# Substitutions in a nanobody against a bacterial EVE domain-containing protein

The target is a bacterial EVE domain-containing protein: MTNYWLFQGNPKYYRILDAIRDLDTIPWRVTRYSKDIAVGDGVLVWMAGEKAGIYAIAEVAEPVQALTELADKDYWLDPSKAGSKLHVKIRCLRRLLGQPLRRSELLYDRVLSNLPVIRAPGINYKITLEEWQRVHQLKG

The starting nanobody, numbered sequentially along its chain, is: DVQLQASGGGSVQAGGSLRLSCVASQNISNFYTLGWYRQVPGSQRERVALIYGGSLNYAGSVEGRFTISRDNAKNSIYLQMNNLKPEDSAVYYCRAMGPEAYWGQGTQVTVSS

Predicted structure:
């Protein structure tokens, strides 16, 4: 069974768009669901802030693990936020940097207006198959 | 339901070759990711090779030795494995991901030194 996730990054602390552009895999902090996140699960990559929205479609590339060294250290504006806590590596399958699904647009979508990231703060969210499918319908 | 049926595994001596096949029960052009993962006992699955859009992506440990391909007319994906090493021994799983995601049942590859 495949689960679907949404991972939120904050551009004040992490150069998320550059990481999406440059890296094959991105280590992402795991604060919830560490026992449920599995290799091959789908991941929507959300950037917070003024230009909030979905900027990549990804998959879980490697298991959840504690990492002592992060390959993306240079992308952190605040190294104290990188930490040595649990992470999961994700691989971007489709980069949406030029045409993201913006929050302002998603608020009017019957399915995606219900994404949990719109209503609550956090880093890792579980999303529904319907929400996952809707993103793919919108991006063709 | 989509089913992915993997085959072509077996035993081979180091330096040998095998070709894995995976046949899907629906049109593989409906998926945006097609590929192969492998798993050894005690570990989670790891990527071997993926096709996403027009791009090919290989694990570093297999690049230059393995080739992934697809045949849309036969609803099949393939993994040609050359110059096999004992560390390539694993169960190989095909993967298809589109609006929904599917795993094959796996095929064992055993490489003896």
């Amino acid at each position: 069974m495949t689960n679907y996730w949404l991972f939120q990054g904050n551009p004040k602390y992490y150069r998320i768009l550059d990481a999406i552009r440059d890296l094959d895999t991105i280590p992402w902090r795991v604060t919830r669901y560490s026992k449920d996140i599995a290799v091959g699960d789908g991941v929507l990559v959300w950037m917070a802030g003024e230009k909030a929205g979905i900027y990549a479609i990804a998959e879980v590339a490697e298991p959840v693990q504690a990492l002592t060294e992060l390959a993306d250290k240079d992308y952190w504006l605040d190294p104290s936020k990188a930490g040595s806590k649990l992470h999961v590596k994700i691989r971007c399958l489709r980069r949406l940097l030029g045409q993201p699904l913006r929050r302002s647009e998603l608020l009017y979508d019957r399915v995606l207006s219900n994404l949990p990231v719109i209503r609550a703060p956090g880093i890792n969210y579980k999303i529904t198959l319907e929400e996952w499918q809707r993103v793919h319908q919108l991006k063709g | 339901d989509v089913q992915l049926q993997a085959s072509g595994g077996g035993s081979v001596q180091a330096g040998g070759s095998l070709r894995l096949s995976c046949v899907a029960s629906q049109n593989i052009s409906n998926f945006y990711t097609l590929g192969w993962y492998r798993q050894v006992p005690g570990s989670q699955r790891e990527r071997v090779a993926l096709i996403y859009g027009g791009s090919l992506n290989y694990a570093g440990s297999v690049e230059g030795r393995f080739t992934i391909s697809r045949d849309n007319a036969k609803n099949s994906i393939y993994l040609q494995m050359n110059n096999l090493k004992p560390e390539d021994s694993a169960v190989y799983y095909c993967r298809a991901m589109g609006p929904e995601a599917y795993w094959g049942q796996g095929t064992q590859v055993t490489v003896s030194s």

All structures and effects described here are computed predictions, not measurements.

## R to L at position 95

This CDR3 variant is predicted to bind much less tightly than the baseline, which is the starting nanobody. The binder's R95 hydrogen bonds to target T2 and the backbone of target G40. Leucine can make neither bond, which may explain why no reliable bound structure emerges. R95 stays.

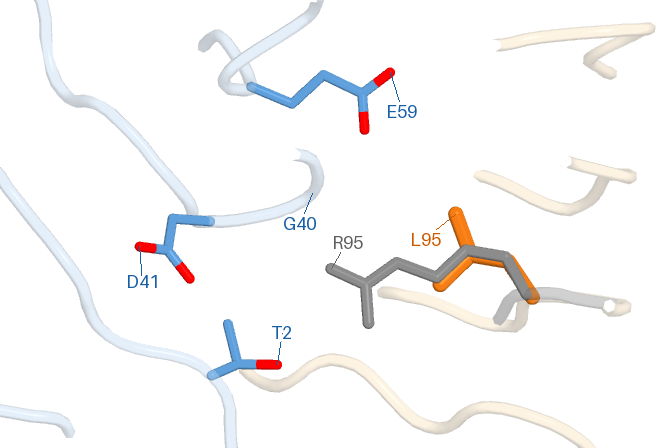
R to L at position 95, overlaid on the earlier pose near target T2, G40 and E59, with the old side chain gray, the new one orange and target residues blue. Only one of the repeated predictions is pictured each time, with dashes for its possible hydrogen bonds; the description keeps to bonds found in a majority of the models.

## N to R at position 57

Built from the same baseline, this candidate is modelled as a far weaker binder. In CDR2, N57 only grazes target D24 and R91, yet arginine here leaves the docking uncertain. A long, positive side chain may crowd or repel target R91. The substitution is dropped.

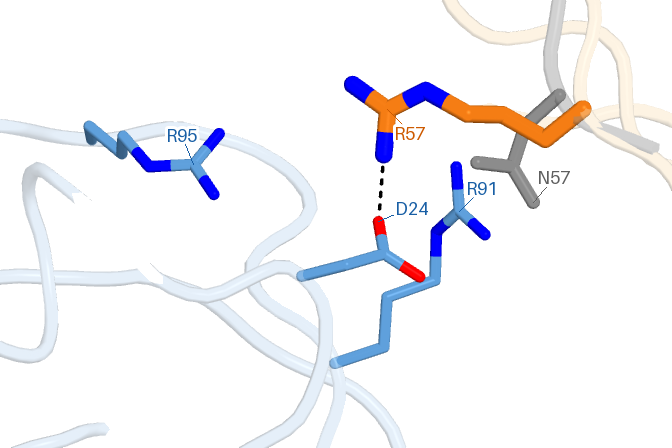
N to R at position 57, near the target's D24, R91 and R95.

## E to H at position 100

The predicted affinity conferred by this substitution exceeds that of the baseline. Histidine keeps the hydrogen bond that glutamate makes to Q133, in a target helix, and also packs against that residue. The ring may help by adding contact while preserving the polar link.

Elsewhere, binder Y32 gains a hydrogen bond and packing with target R94. Binder Y52 gains a hydrogen bond to target D24 but leaves L93, and binder R47 stops packing on target R91. H100 is carried forward.

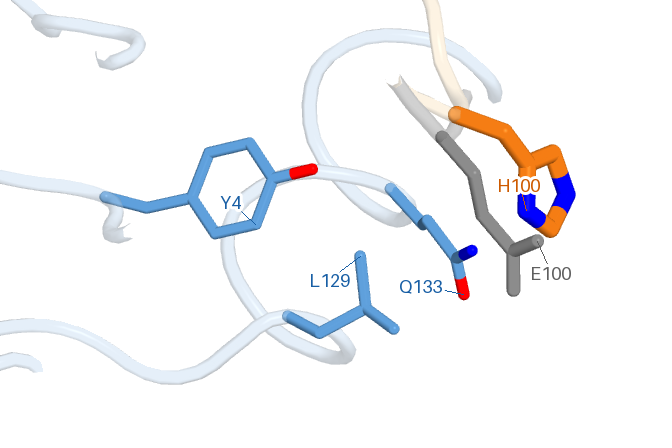
E to H at position 100, beside target Y4, L129 and Q133.

## Y to S at position 32 and R to K at position 95

Taken together, these substitutions appear to strongly disfavor binding in the model, and no dependable pose results. Serine gives up the ring that lets Y32 pack on target L93, R94 and H136 and hydrogen bond to the latter two. Lysine keeps the charge of R95 but lacks its branched set of donors, which serve target T2 and G40. Either change could be responsible, and neither is kept.

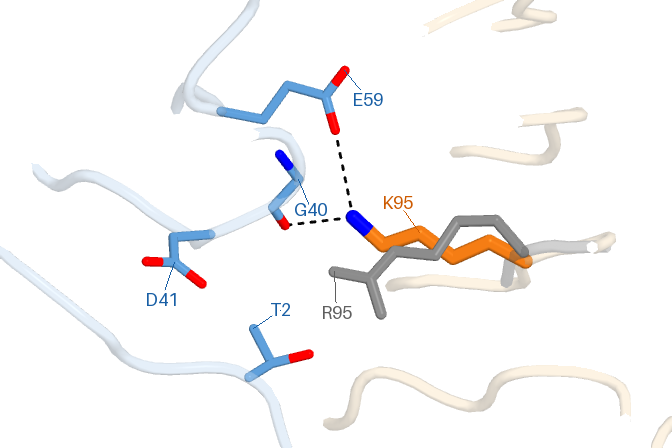
R to K at position 95, near target T2, G40 and E59.

## L to V at position 50 and H to R at position 100

This double variant is expected to bind far less tightly than the baseline. Binder L50 lies in CDR2 with only marginal contact to target E59 and R91, while H100 packs and hydrogen bonds with target Q133. Valine shortens the first side chain, and arginine makes the second long and positive. Without a trustworthy model of the complex, the contacts cannot say which matters. The baseline stands.

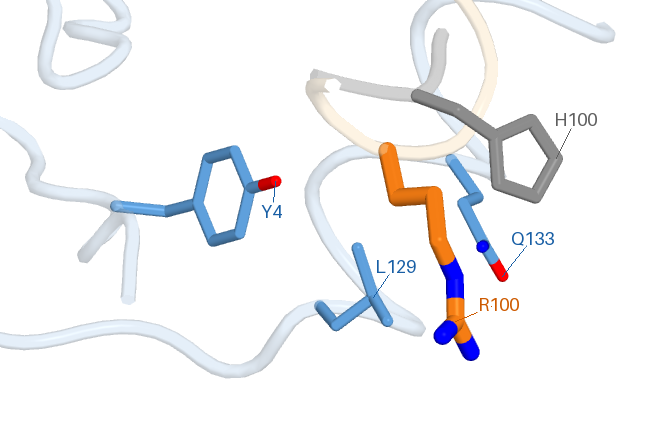
H to R at position 100, beside target Y4, L129 and Q133.

## Y to L at position 32

Made from the baseline carrying H100, this candidate is predicted to be the stronger binder. In CDR1, leucine gives up tyrosine's hydrogen bonds and packing with target R94 and H136, retaining only contact with L93. Binder P99 also loses a backbone hydrogen bond to target W132.

However, binder T33 and Y52 now pack on target L93 too. The smaller side chain may let its neighbors close around this hydrophobic strand residue, outweighing the lost bonds. L32 joins the baseline.

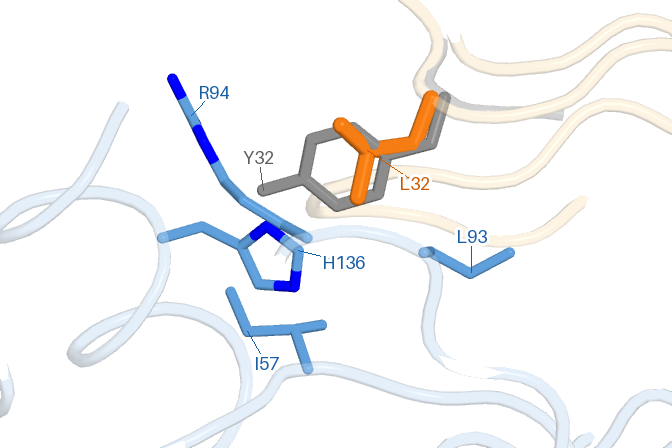
Y to L at position 32, among target I57, L93, R94 and H136.

## L to I at position 32

The computed affinity with isoleucine roughly equals that of the baseline. Where leucine packs on target L93, its isomer rests against R94 and H136. The position seems to accept either shape of medium-sized hydrophobic side chain. L32 is retained.

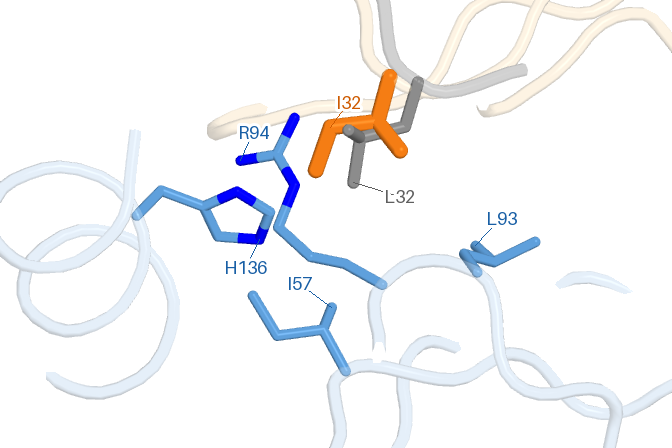
L to I at position 32, among target I57, L93, R94 and H136.

## L to Y at position 50

Taken on its own, this substitution is predicted to disfavor binding sharply. L50 hardly meets target E59 and R91, but with tyrosine the nanobody has no convincing placement. A light contact need not mean spare room, and the rigid ring may not fit. Leucine stays.

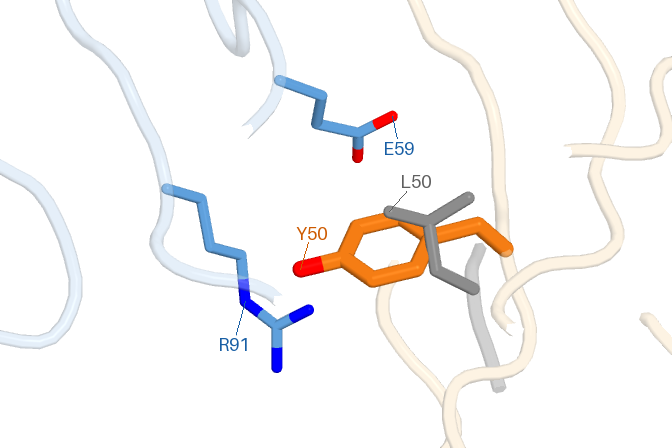
L to Y at position 50, facing target E59 and R91.

## R to H at position 95 and H to L at position 100

This variant is predicted to bind less tightly than the baseline. H95 packs against and hydrogen bonds to target E59, in place of arginine's bonds to T2 and G40. L100 packs on target L129 but cannot hydrogen bond to Q133.

The backbones of binder G98, P99 and A101 gain hydrogen bonds to target H136, W132 and Y4, respectively, while binder Q44 loses one to the target V39 backbone. The new contacts apparently fail to repay the old ones, though the cost cannot be assigned to either substitution. Both are discarded.

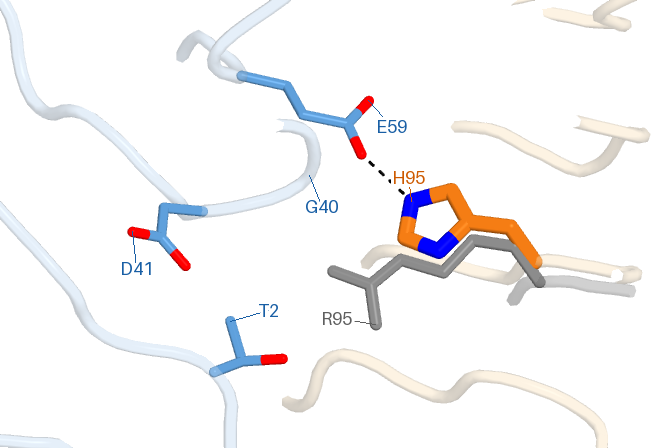
R to H at position 95, near target T2, G40 and E59.

## L to I at position 32 and G to E at position 98

Built on the unchanged baseline, this candidate is modelled as much the weaker binder, with no settled pose. Isoleucine alone is about neutral, so suspicion falls on position 98. There the binder's glycine backbone hydrogen bonds to target W132. Glutamate adds bulk and charge and restricts the backbone, any of which could disturb this CDR3 contact. The pair is rejected.

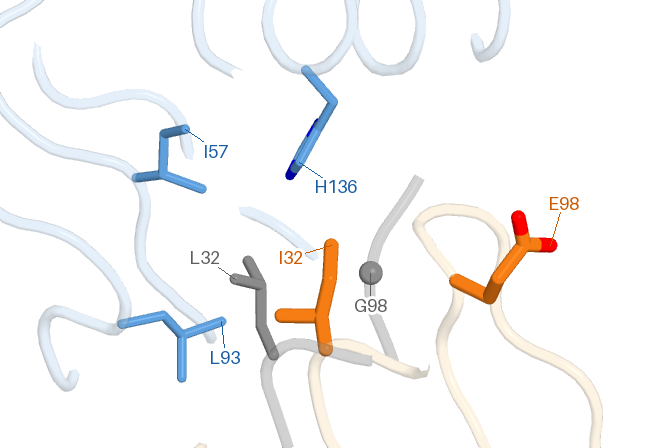
The candidate with L to I at position 32 and G to E at position 98, with target I57, L93 and H136.

## M to V at position 97

The predicted affinity conferred by valine falls far below that of the baseline. In CDR3, M97 packs on target E59 and W132. Valine is also hydrophobic, but it is shorter and branches next to the backbone, so it may fill this space poorly. No reliable complex is obtained, and M97 stays.

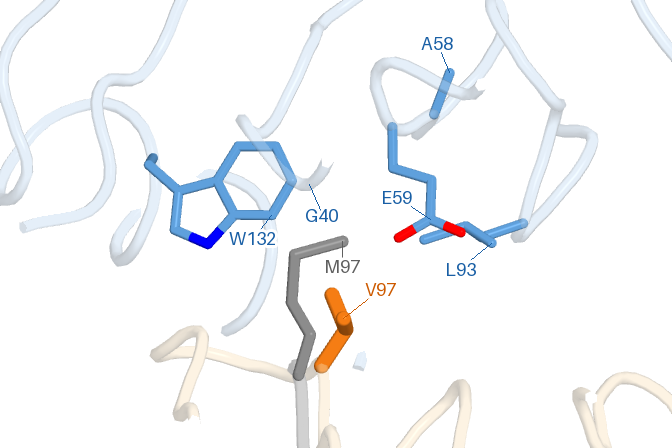
M to V at position 97, near target E59, L93 and W132.

## L to F at position 50 and R to G at position 95

In combination, these substitutions appear to weigh heavily against binding in the model, leaving the pose unresolved. Phenylalanine puts a ring near target E59 and R91, as tyrosine does. Glycine removes the side chain that bonds to target T2 and G40. Both are plausible causes, and neither is adopted.

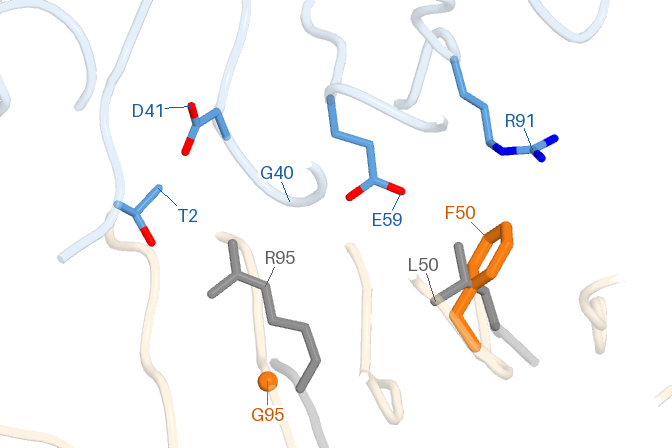
L to F at position 50 and R to G at position 95, with target T2, G40, E59 and R91.

## L to F at position 50 and A to M at position 101

This variant is expected to bind much less tightly than the baseline and has no credible docked structure. Binder A101 packs on target T2, where methionine might be too large. But every candidate with a ring at position 50 fares badly, so this result says little about position 101. The baseline is unchanged.

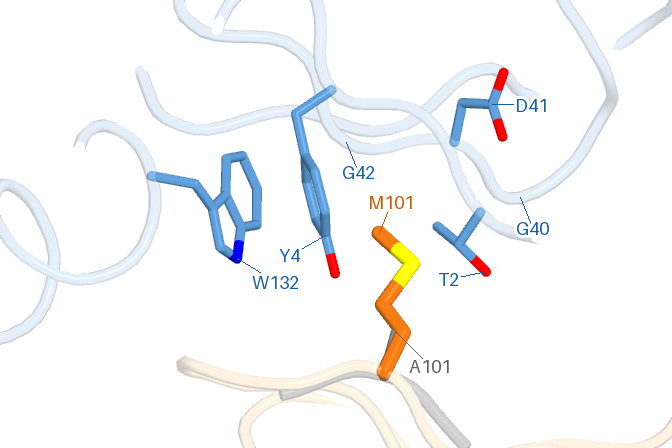
A to M at position 101, near target T2, Y4 and W132.

## T to S at position 33 and M to L at position 97

Built from the baseline with L32 and H100, this candidate is predicted to be the stronger binder. S33 packs on target L93 as threonine does. L97 keeps methionine's packing on target W132 but no longer touches E59.

Binder R95 now forms a salt bridge with E59, giving up its bond to target T2. Binder L32 gains packing on target R94 and W132, while Q44 loses its bond to the target V39 backbone. The more compact side chains may make room for the charge pair, although their separate effects are unknown. Both are carried forward.

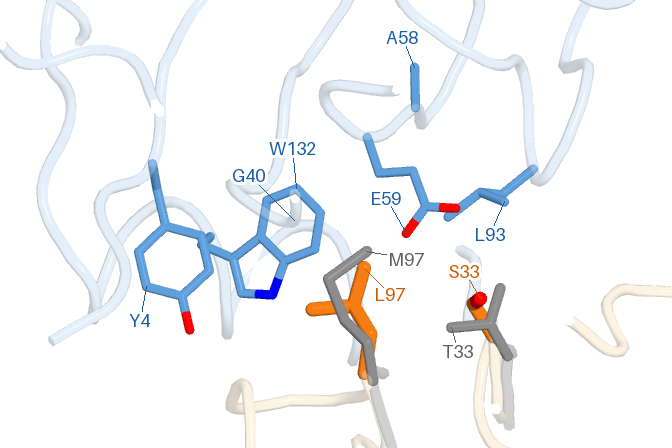
M to L at position 97 and T to S at position 33, near target E59, L93 and W132.

## L to T at position 97

The computed affinity with threonine trails that of the new baseline by a wide margin. T97 hydrogen bonds to target E59 and packs on L93, and binder Y37 also bonds to E59. Yet both position 97 and binder L32 lose their packing on target W132.

Threonine shares valine's short, branched shape. Together, the two results suggest that this position needs enough hydrophobic reach to cover W132, and that extra hydrogen bonds do not compensate. L97 stays.

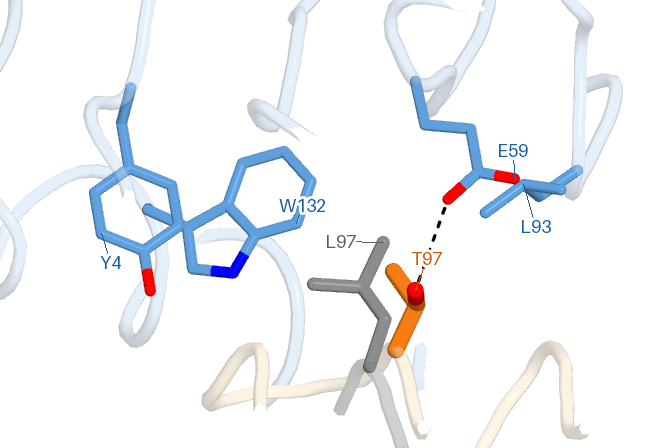
L to T at position 97, near target E59, L93 and W132.

## N to D at position 57 and H to Q at position 100

Taken together, these substitutions appear to favor binding in the prediction. In the baseline, N57 hydrogen bonds to target R91. D57 packs on it and forms a salt bridge, a charge match consistent with the poor result for arginine here. H100 has by now shifted onto target L129, whereas Q100 restores the hydrogen bond to Q133.

Binder S33 also gains a hydrogen bond to target E59, R47 gains one to the target A61 backbone, and Y37 packs on target G40. Neither substitution is isolated, so the gain belongs to the pair, and both are kept.

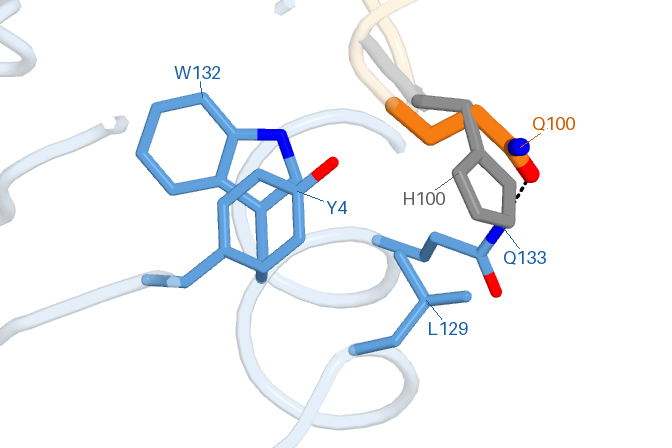
H to Q at position 100, beside target L129, W132 and Q133.

## What this target wants from a binder

The best design carries L32, S33, D57, L97 and Q100. It has a confidently modelled interface and is predicted to bind far better than the starting nanobody.

Its sequence is: DVQLQASGGGSVQAGGSLRLSCVASQNISNFLSLGWYRQVPGSQRERVALIYGGSLDYAGSVEGRFTISRDNAKNSIYLQMNNLKPEDSAVYYCRALGPQAYWGQGTQVTVSS

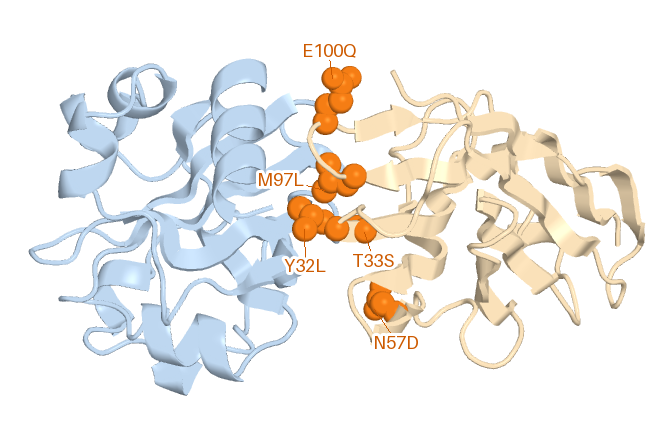
The final complex, with the target pale blue, the binder pale orange and side chains that differ from the start as orange spheres.

The predictions favor hydrophobic cover for target L93 and W132. At binder position 32, leucine or isoleucine serves, with S33 and Y52 also packing on L93. At position 97, leucine or methionine reaches W132, and the G98 backbone hydrogen bonds to it.

Around this patch, they favor matched polar partners. Binder R95 pairs with target E59 and bonds to the G40 backbone, and every candidate replacing it fares worse, though only leucine is tested alone. Aspartate at position 57 complements target R91, while glutamine or histidine at position 100 can hydrogen bond to target Q133. The unchanged framework residues Y37, Q44, R45 and R47 meet the target loops around V39 and A61 to P63.

The predictions argue against arginine at binder position 57, valine or threonine at 97, tyrosine and probably phenylalanine at 50, and probably glutamate at 98.